# Designing a minibinder for an XRE-family regulator

The target is a putative XRE-family transcriptional regulator from Actinomycetes.

Target sequence: MADSDGGMPDLAERLDHLFRTVPRPGGRGLWSNEQASVELARQGTPMSAAYLSQLRNGKRDNPSARHLNALASLFAVPISYFFDSDTADKINNDLRLLSAIRDSDVQAIALRAHGLSPDGLASVKGIIDHIRKVEQLPDEGDPTDDVDQDPPSRPE

Starting binder: PSPAEQERRFARNRALRFFEAVVNDDSNEDETPEEKAARIRVSGILMLLFLESVERRVEREERQ

Computed backbone of the complex, before any changes:
Amino acid sequence: MADSDGGMPDLAERLDHLFRTVPRPGGRGLWSNEQASVELARQGTPMSAAYLSQLRNGKRDNPSARHLNALASLFAVPISYFFDSDTADKINNDLRLLSAIRDSDVQAIALRAHGLSPDGLASVKGIIDHIRKVEQLPDEGDPTDDVDQDPPSRPE
Amino acid sequence: PSPAEQERRFARNRALRFFEAVVNDDSNEDETPEEKAARIRVSGILMLLFLESVERRVEREERQ
């Protein structure tokens, strides 16, 4: 993880993640490199689509501070997103939550859960937890690896 | 523009972009207009709760 190669060791991954997750203003989908290039030029910091591709692929890893600030503004993140792992983790968690809120299947499940009794909600939670384990997904509220099951200790 | 004010602006901007994507999502051709309105309403409420959680985080960070 800390394999430094230029002072911003996760730039390509962090930039590519922003391209793949943060929608354009106006509900028009994600940025392509060409769409981002056009908007960056409009905002006064031209960057070609080829250069953006090279940054996302890691073939370029030394953008100027002006270029980084323009990219940060394009995606509405602080420039420290590209440098600081705590900031990147915080914002990536925000993006994960925003993506879940946007998911129409998640929204439909939330609407259908409305009005269930407390026992009904507990049952639904148990079913969801089971499916998540079968799919090897992390447990909610227990982030490290919910690895599976530690064997139950002793009933109390 | 303090760092906290900048973070608030960025978070609102990101949330708005995601909400606009919800509003313009027509991928389910079987969805009725009533179902679409309910989905948008739920998503809007959840986005507001998300923004409240960001505000609490920003206030906590300002005290540090």
């Amino acid at each position: 993880m800390a394999d430094s190669d230029g002072g911003m060791p996760d730039l390509a991954e962090r930039l590519d993640h922003l391209f793949r997750t943060v929608p354009r203003p106006g509900g028009r989908g994600l940025w392509s490199n060409e769409q981002a290039s056009v908007e960056l030029a409009r905002q006064g910091t031209p960057m070609s689509a080829a250069y953006l591709s090279q940054l996302r692929n890691g073939k370029r890893d030394n953008p100027s501070a002006r270029h980084l600030n323009a990219l940060a503004s394009l995606f509405a993140v602080p420039i420290s997103y590209f440098f600081d792992s705590d900031t990147a983790d915080k914002i990536n968690n925000d993006l994960r939550l925003l993506s879940a809120i946007r998911d129409s299947d998640v929204q439909a499940i939330a609407l259908r859960a409305h009005g269930l009794s407390p026992d009904g909600l507990a049952s639904v939670k148990g079913i969801i937890d089971h499916i998540r384990k079968v799919e090897q997904l992390p447990d909610e509220g227990d982030p490290t690896d919910d690895v599976d099951q530690d064997p139950p200790s002793r009933p109390e | 523009p303090s760092p906290a004010e900048q973070e608030r602006r960025f978070a609102r901007n990101r949330a708005l972009r995601f909400f606009e994507a919800v509003v313009n999502d027509d991928s389910n051709e079987d969805e009725t207009p009533e179902e679409k309105a309910a989905r948008i309403r739920v998503s809007g409420i959840l986005m507001l709760l998300f923004l409240e959680s960001v505000e609490r985080r920003v206030e906590r960070e300002e005290r540090q």

All structures and binding effects described here are computed predictions, not measurements.

## Candidate 1: Phe18→Trp/Val22→Gln

Phe18→Trp/Val22→Gln, in the binder's first helix, greatly reduces predicted binding. Phe18 nestles between the target's Val22–Pro23 loop segment and helical Leu95, Leu98, Ser99 and Arg102. The bulkier Trp keeps Leu98 and Arg102 but loses the rest, perhaps fitting poorly. Gln22 trades packing on target Arg102 for a hydrogen bond to Gln107.

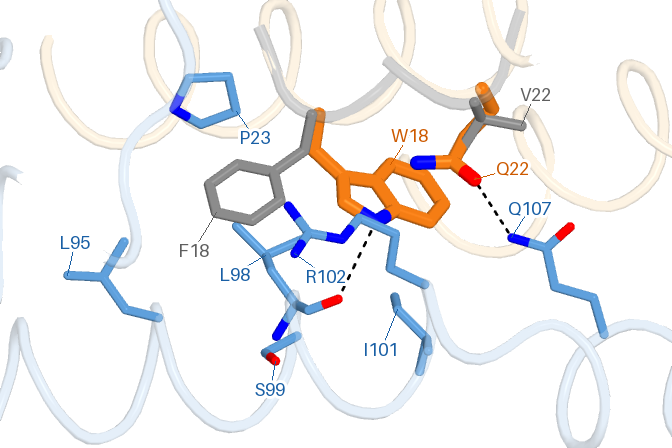
Phe18→Trp/Val22→Gln near target Leu98, Arg102 and Gln107, with old side chains gray, new ones orange and target residues blue. Throughout, dashed lines are the polar contacts of just the one model drawn; the discussion ignores those that don't recur across predictions.

## Candidate 2: Phe50→Arg/Arg57→Trp

With Phe50→Arg/Arg57→Trp in the second helix, predicted binding is reduced. Phe50 lies against target Asp94, Leu97 and Leu98. Arg50 forms a salt bridge with Asp94 but leaves Leu98, while Trp57 gives up Arg57's bridge to Asp94. Relocating that bridge may not repay the lost hydrophobic packing.

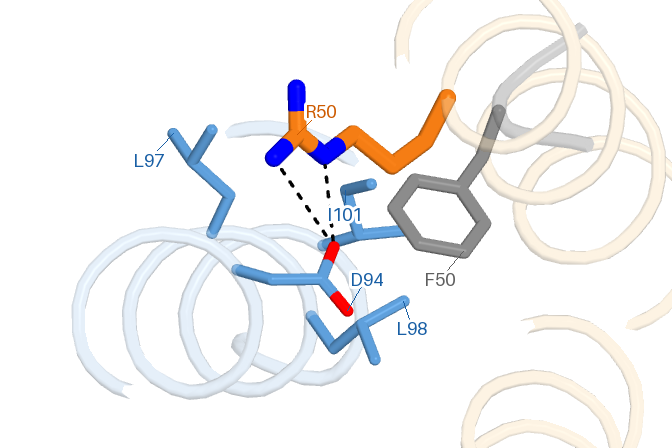
Phe50→Arg beside target Asp94, Leu97 and Leu98.

## Candidate 3: Phe18→Leu/Asn24→Asp

Phe18→Leu/Asn24→Asp sharply reduces predicted binding, and no reliable complex emerges. Leu may underfill the ring's site, while Asp adds charge where Asn24 hydrogen-bonds to the backbone of target Gly26. Either could be responsible.

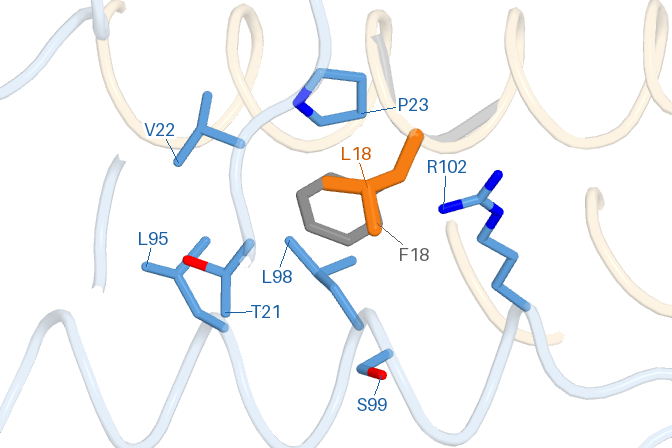
Phe18→Leu among target Pro23, Leu95, Leu98 and Arg102.

## Candidate 4: Asn13→Glu/Phe18→Trp

Predicted binding falls steeply with Asn13→Glu/Phe18→Trp. Glu13 touches target Ala76 as Asn did, and Trp18 retains Phe's contacts, adding Thr21 and a hydrogen bond to Leu98's backbone. Binder Glu7 loses its salt bridge to target Lys90, but the contacts hardly explain so large a drop.

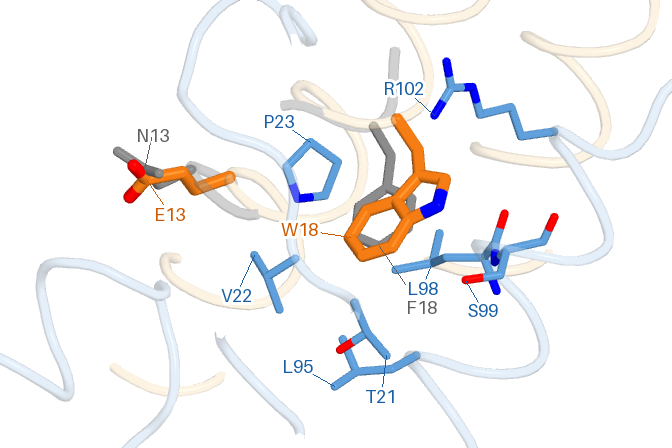
Asn13→Glu/Phe18→Trp, with target Pro23, Leu95, Leu98 and Arg102.

## Candidate 5: Phe10→Glu/Arg57→Lys

Phe10→Glu/Arg57→Lys reduces predicted binding. Like Phe, Glu10 rests on the target's Ala76–Val77–Pro78 loop, but placing charge on this nonpolar surface may be costly. Lys57 preserves the salt bridge to target Asp94 while losing Arg's contact with Lys90.

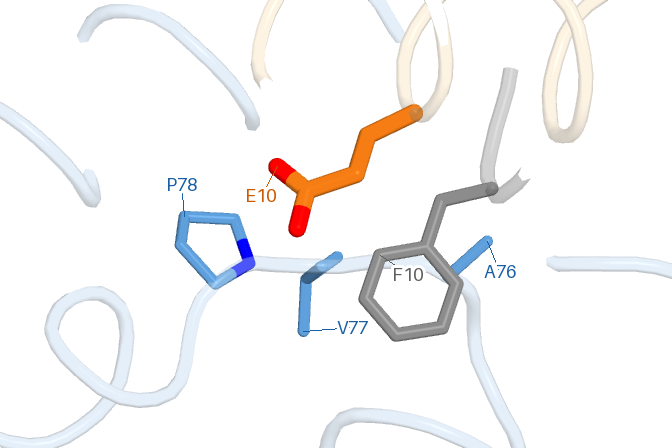
Phe10→Glu against target Ala76, Val77 and Pro78.

## Candidate 6: Leu46→Arg/Glu61→Arg

Under Leu46→Arg/Glu61→Arg, predicted binding is greatly reduced and the binder shifts. Leu46 makes a hydrophobic contact with target Ile101. Arg46 keeps it and reaches Val106 and Ala100's backbone, but brings charge to a nonpolar patch. Arg61 turns a salt bridge with target Lys90 into a like-charge encounter. Both plausibly hurt.

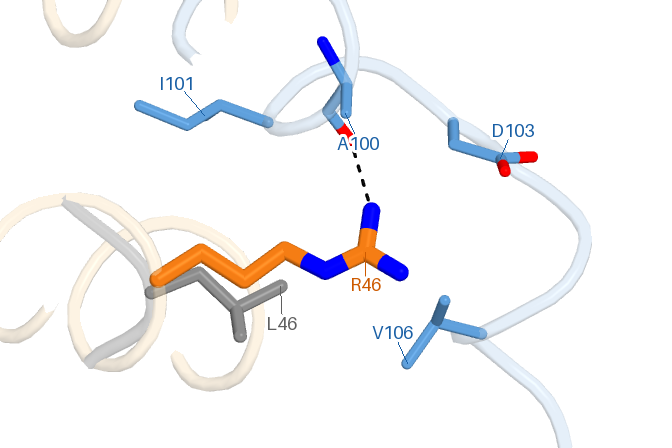
Leu46→Arg near target Ala100, Ile101 and Val106, with the old binder overlaid on the new pose.

## Candidate 7: Met47→Phe/Ser53→Ala

Met47→Phe/Ser53→Ala improves predicted binding, making this the best design so far. Phe47 meets target Leu98 and Ile101 just as Met did, and its rigid ring may cover them better. Position 53 has no lasting target contact before or after, though Ala could stabilize the binder's second helix. Both mutations carry forward, their contributions unresolved.

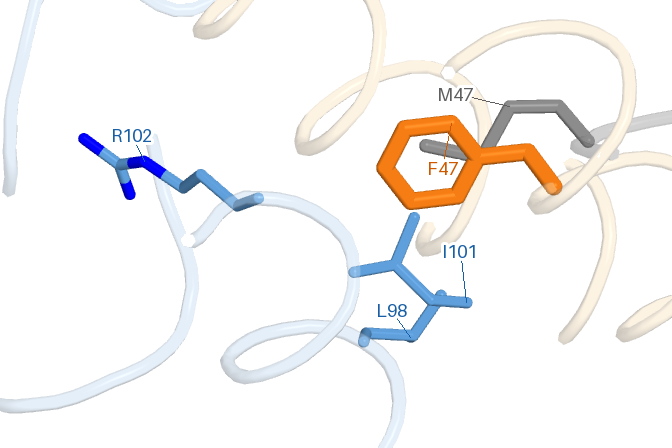
Met47→Phe beside target Leu98, Ile101 and Arg102.

## Candidate 8: Phe10→Asn

Predicted binding is improved by Phe10→Asn alone, and the mutation is kept. The small, neutral Asn touches target Ala76 but lets go of Val77 and Pro78. The contacts do not explain the gain, though this loop evidently does not need an aromatic partner.

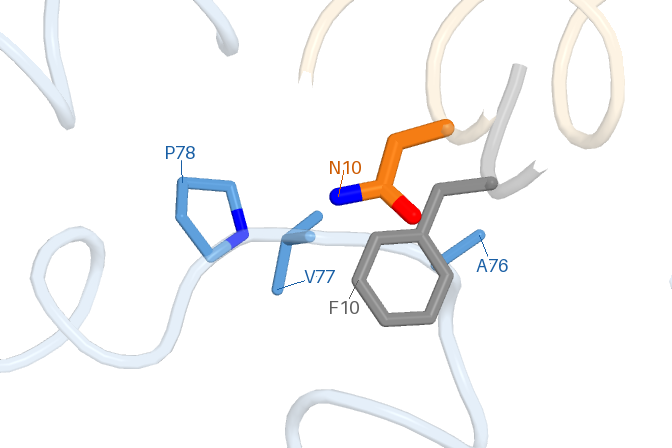
Phe10→Asn beside target Ala76, Val77 and Pro78.

## Candidate 9: Asn10→Lys/Ala15→Asn

Asn10→Lys/Ala15→Asn leaves predicted binding much reduced, with no dependable pose. Lys would bring charge to target Ala76. Ala15 only grazes target Leu98, and Asn there might crowd the interface or weaken the binder's first helix.

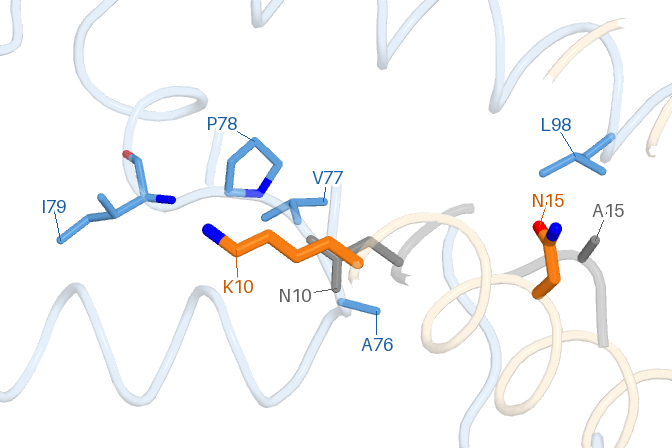
Asn10→Lys/Ala15→Asn overlaid on the earlier pose, near target Ala76, Val77 and Leu98.

## Candidate 10: Arg41→Glu/Ile45→Val

With Arg41→Glu/Ile45→Val, predicted binding is improved, and this becomes the best design so far. Neither original second-helix residue steadily touches the target. The binder now shifts, and Glu41 packs against target Lys125 and forms a salt bridge with it. That charge pairing is the likelier source of the gain, although Val45, still without steady contact, is not tested separately.

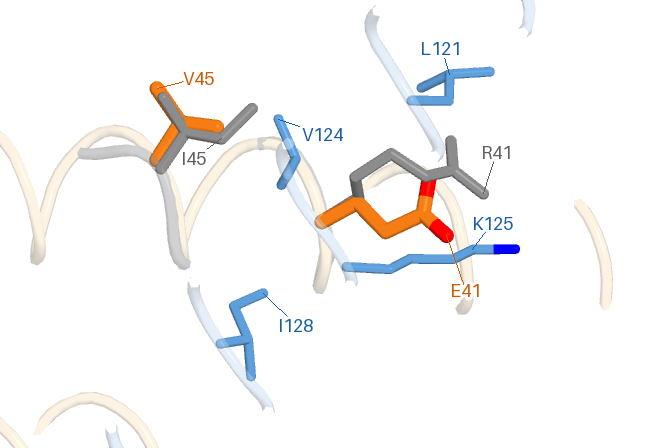
Arg41→Glu/Ile45→Val near target Val124, Lys125 and Ile128, with the old binder overlaid on the new pose.

## Candidate 11: Asn10→Leu/Phe50→Lys

Asn10→Leu/Phe50→Lys reduces predicted binding and moves the binder. Asn10 by now touches target Ala76 and Val77, and Leu adds Pro78. Lys50, like Arg before it, bridges to target Asp94 but abandons Leu98, again suggesting that hydrophobic coverage matters more here than charge pairing.

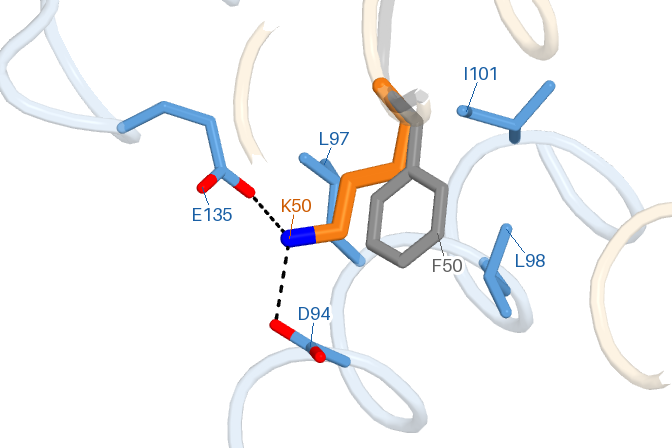
Phe50→Lys near target Asp94, Leu97 and Leu98, with the old binder overlaid on the new pose.

## Candidate 12: Phe18→Asp/Asn24→Asp

Predicted binding drops sharply with Phe18→Asp/Asn24→Asp, and the binder cannot be placed with confidence. A short, charged side chain probably cannot replace a ring against target Pro23, Leu95 and Leu98. Asp24, also present in candidate 3, may contribute.

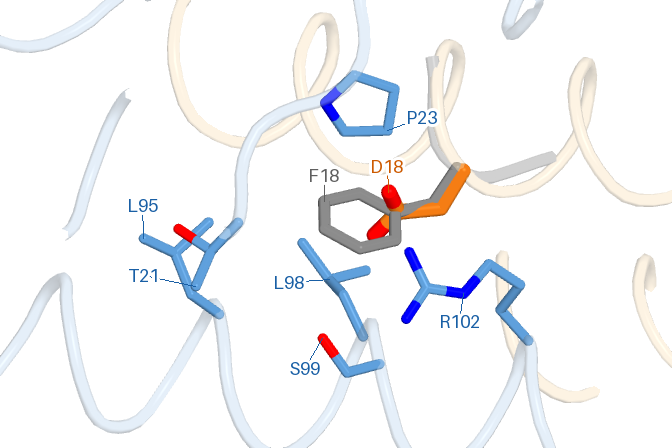
Phe18→Asp overlaid on the earlier pose, among target Pro23, Leu95 and Leu98.

## Candidate 13: Arg14→Leu

Arg14→Leu leaves predicted binding essentially unchanged and is not kept. In a shifted pose, Arg's hydrogen bond to the backbone of target Ala76 gives way to Leu packing on target Val22, Ala76 and Leu95. The polar and hydrophobic options seem to be worth about the same.

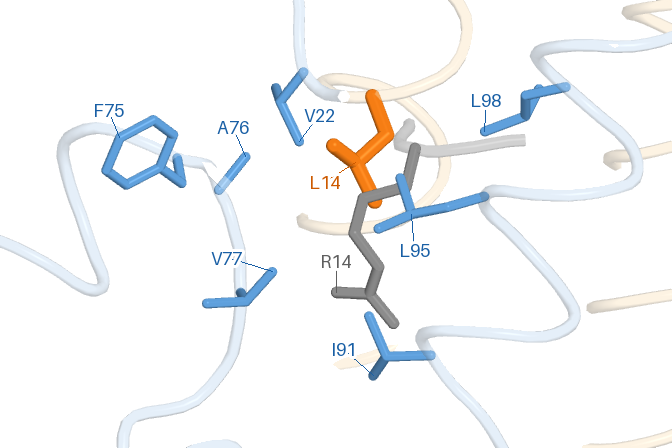
Arg14→Leu among target Val22, Ala76 and Leu95.

## Candidate 14: Asn13→Thr

With Asn13→Thr, predicted binding is about the same, so Asn stays. Both small polar residues touch target Ala76. The binder shifts and its Arg17 loses contact with target Val22 and a hydrogen bond to Pro23's backbone, at no apparent net cost.

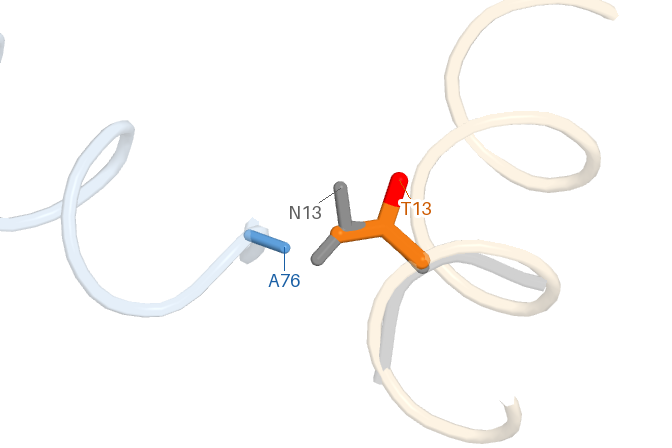
Asn13→Thr beside target Ala76.

## Candidate 15: Ala15→Leu/Phe18→Met

Ala15→Leu/Phe18→Met strongly reduces predicted binding. Leu15 packs more fully on target Leu98 than Ala does, but Met18 loses the ring's contacts with target Thr21, Leu95 and Ser99. A flexible chain may fill this site poorly, though crowding by Leu15 remains possible.

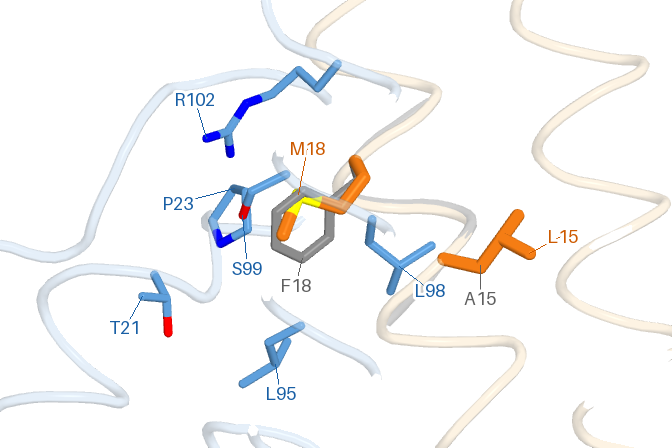
Ala15→Leu/Phe18→Met near target Leu95, Leu98 and Ser99, with the old binder overlaid on the new pose.

## Candidate 16: Leu51→Phe

Predicted binding is greatly reduced by Leu51→Phe. Neither side chain steadily touches the target, so direct contacts offer no explanation. The pose changes, perhaps because the larger ring disturbs how the binder's helices pack together.

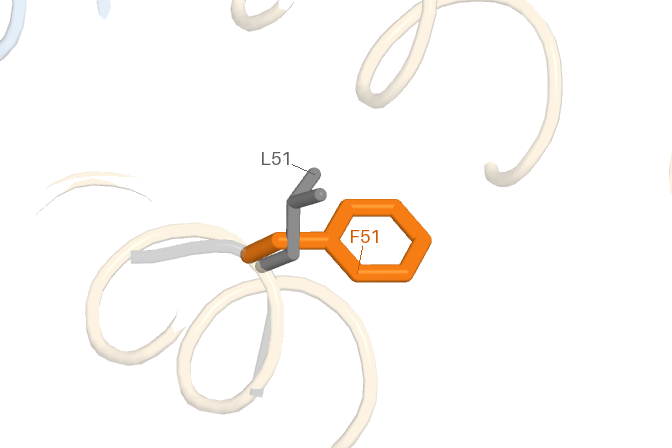
Leu51→Phe with the old binder overlaid on the new pose and no target residue close enough to draw.

## Candidate 17: Asn24→Ile

Asn24→Ile makes little difference to predicted binding and is not adopted. Ile exchanges Asn's hydrogen bond to the backbone of target Gly26 for packing on Gly27 and Arg28, so that bond appears replaceable.

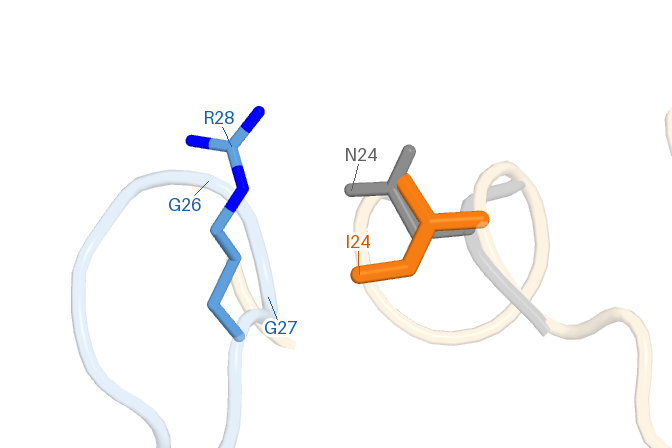
Asn24→Ile beside target Gly26, Gly27 and Arg28, with the old binder overlaid on the new pose.

## What this target wants

Candidate 10 is the best overall, carrying Phe10→Asn/Arg41→Glu/Ile45→Val/Met47→Phe/Ser53→Ala. Its interface is modelled with confidence, and its predicted binding is greatly improved over the start.

Final binder: PSPAEQERRNARNRALRFFEAVVNDDSNEDETPEEKAARIEVSGVLFLLFLEAVERRVEREERQ

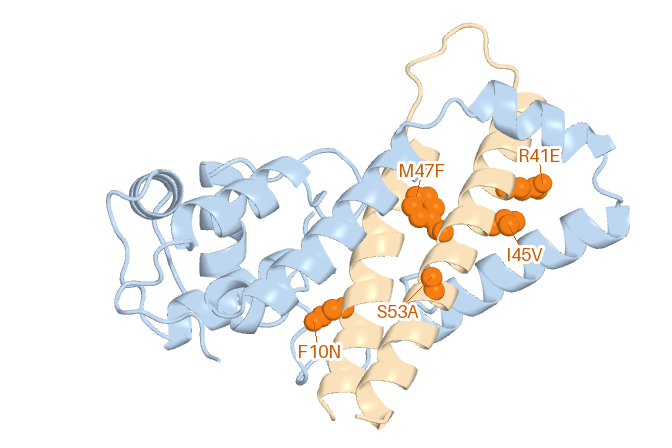
The final complex, with the target pale blue, the binder pale orange and the mutated side chains as orange spheres.

The predictions favor a hydrophobic center, with binder Phe18 between target Pro23, Leu95, Leu98 and Arg102, and binder Leu46, Phe47 and Phe50 along target Leu97, Leu98 and Ile101. Every candidate replacing Phe18 fares much worse, although each carries a second mutation.

Around that center, they favor complementary charges: binder Glu41 with target Lys125, Arg57 with Asp94, and Glu61 with Lys90. Binder Arg17 and Glu20, never varied, hydrogen-bond to the target's backbone. Small, neutral Asn suits binder position 10, while position 13 tolerates Thr, 14 tolerates Leu and 24 tolerates Ile.

The predictions argue against enlarging Leu51 and, less certainly because those mutations come in pairs, against enlarging Ala15, placing charge at binder positions 10, 13, 24, 46 or 50, or making position 61 positive.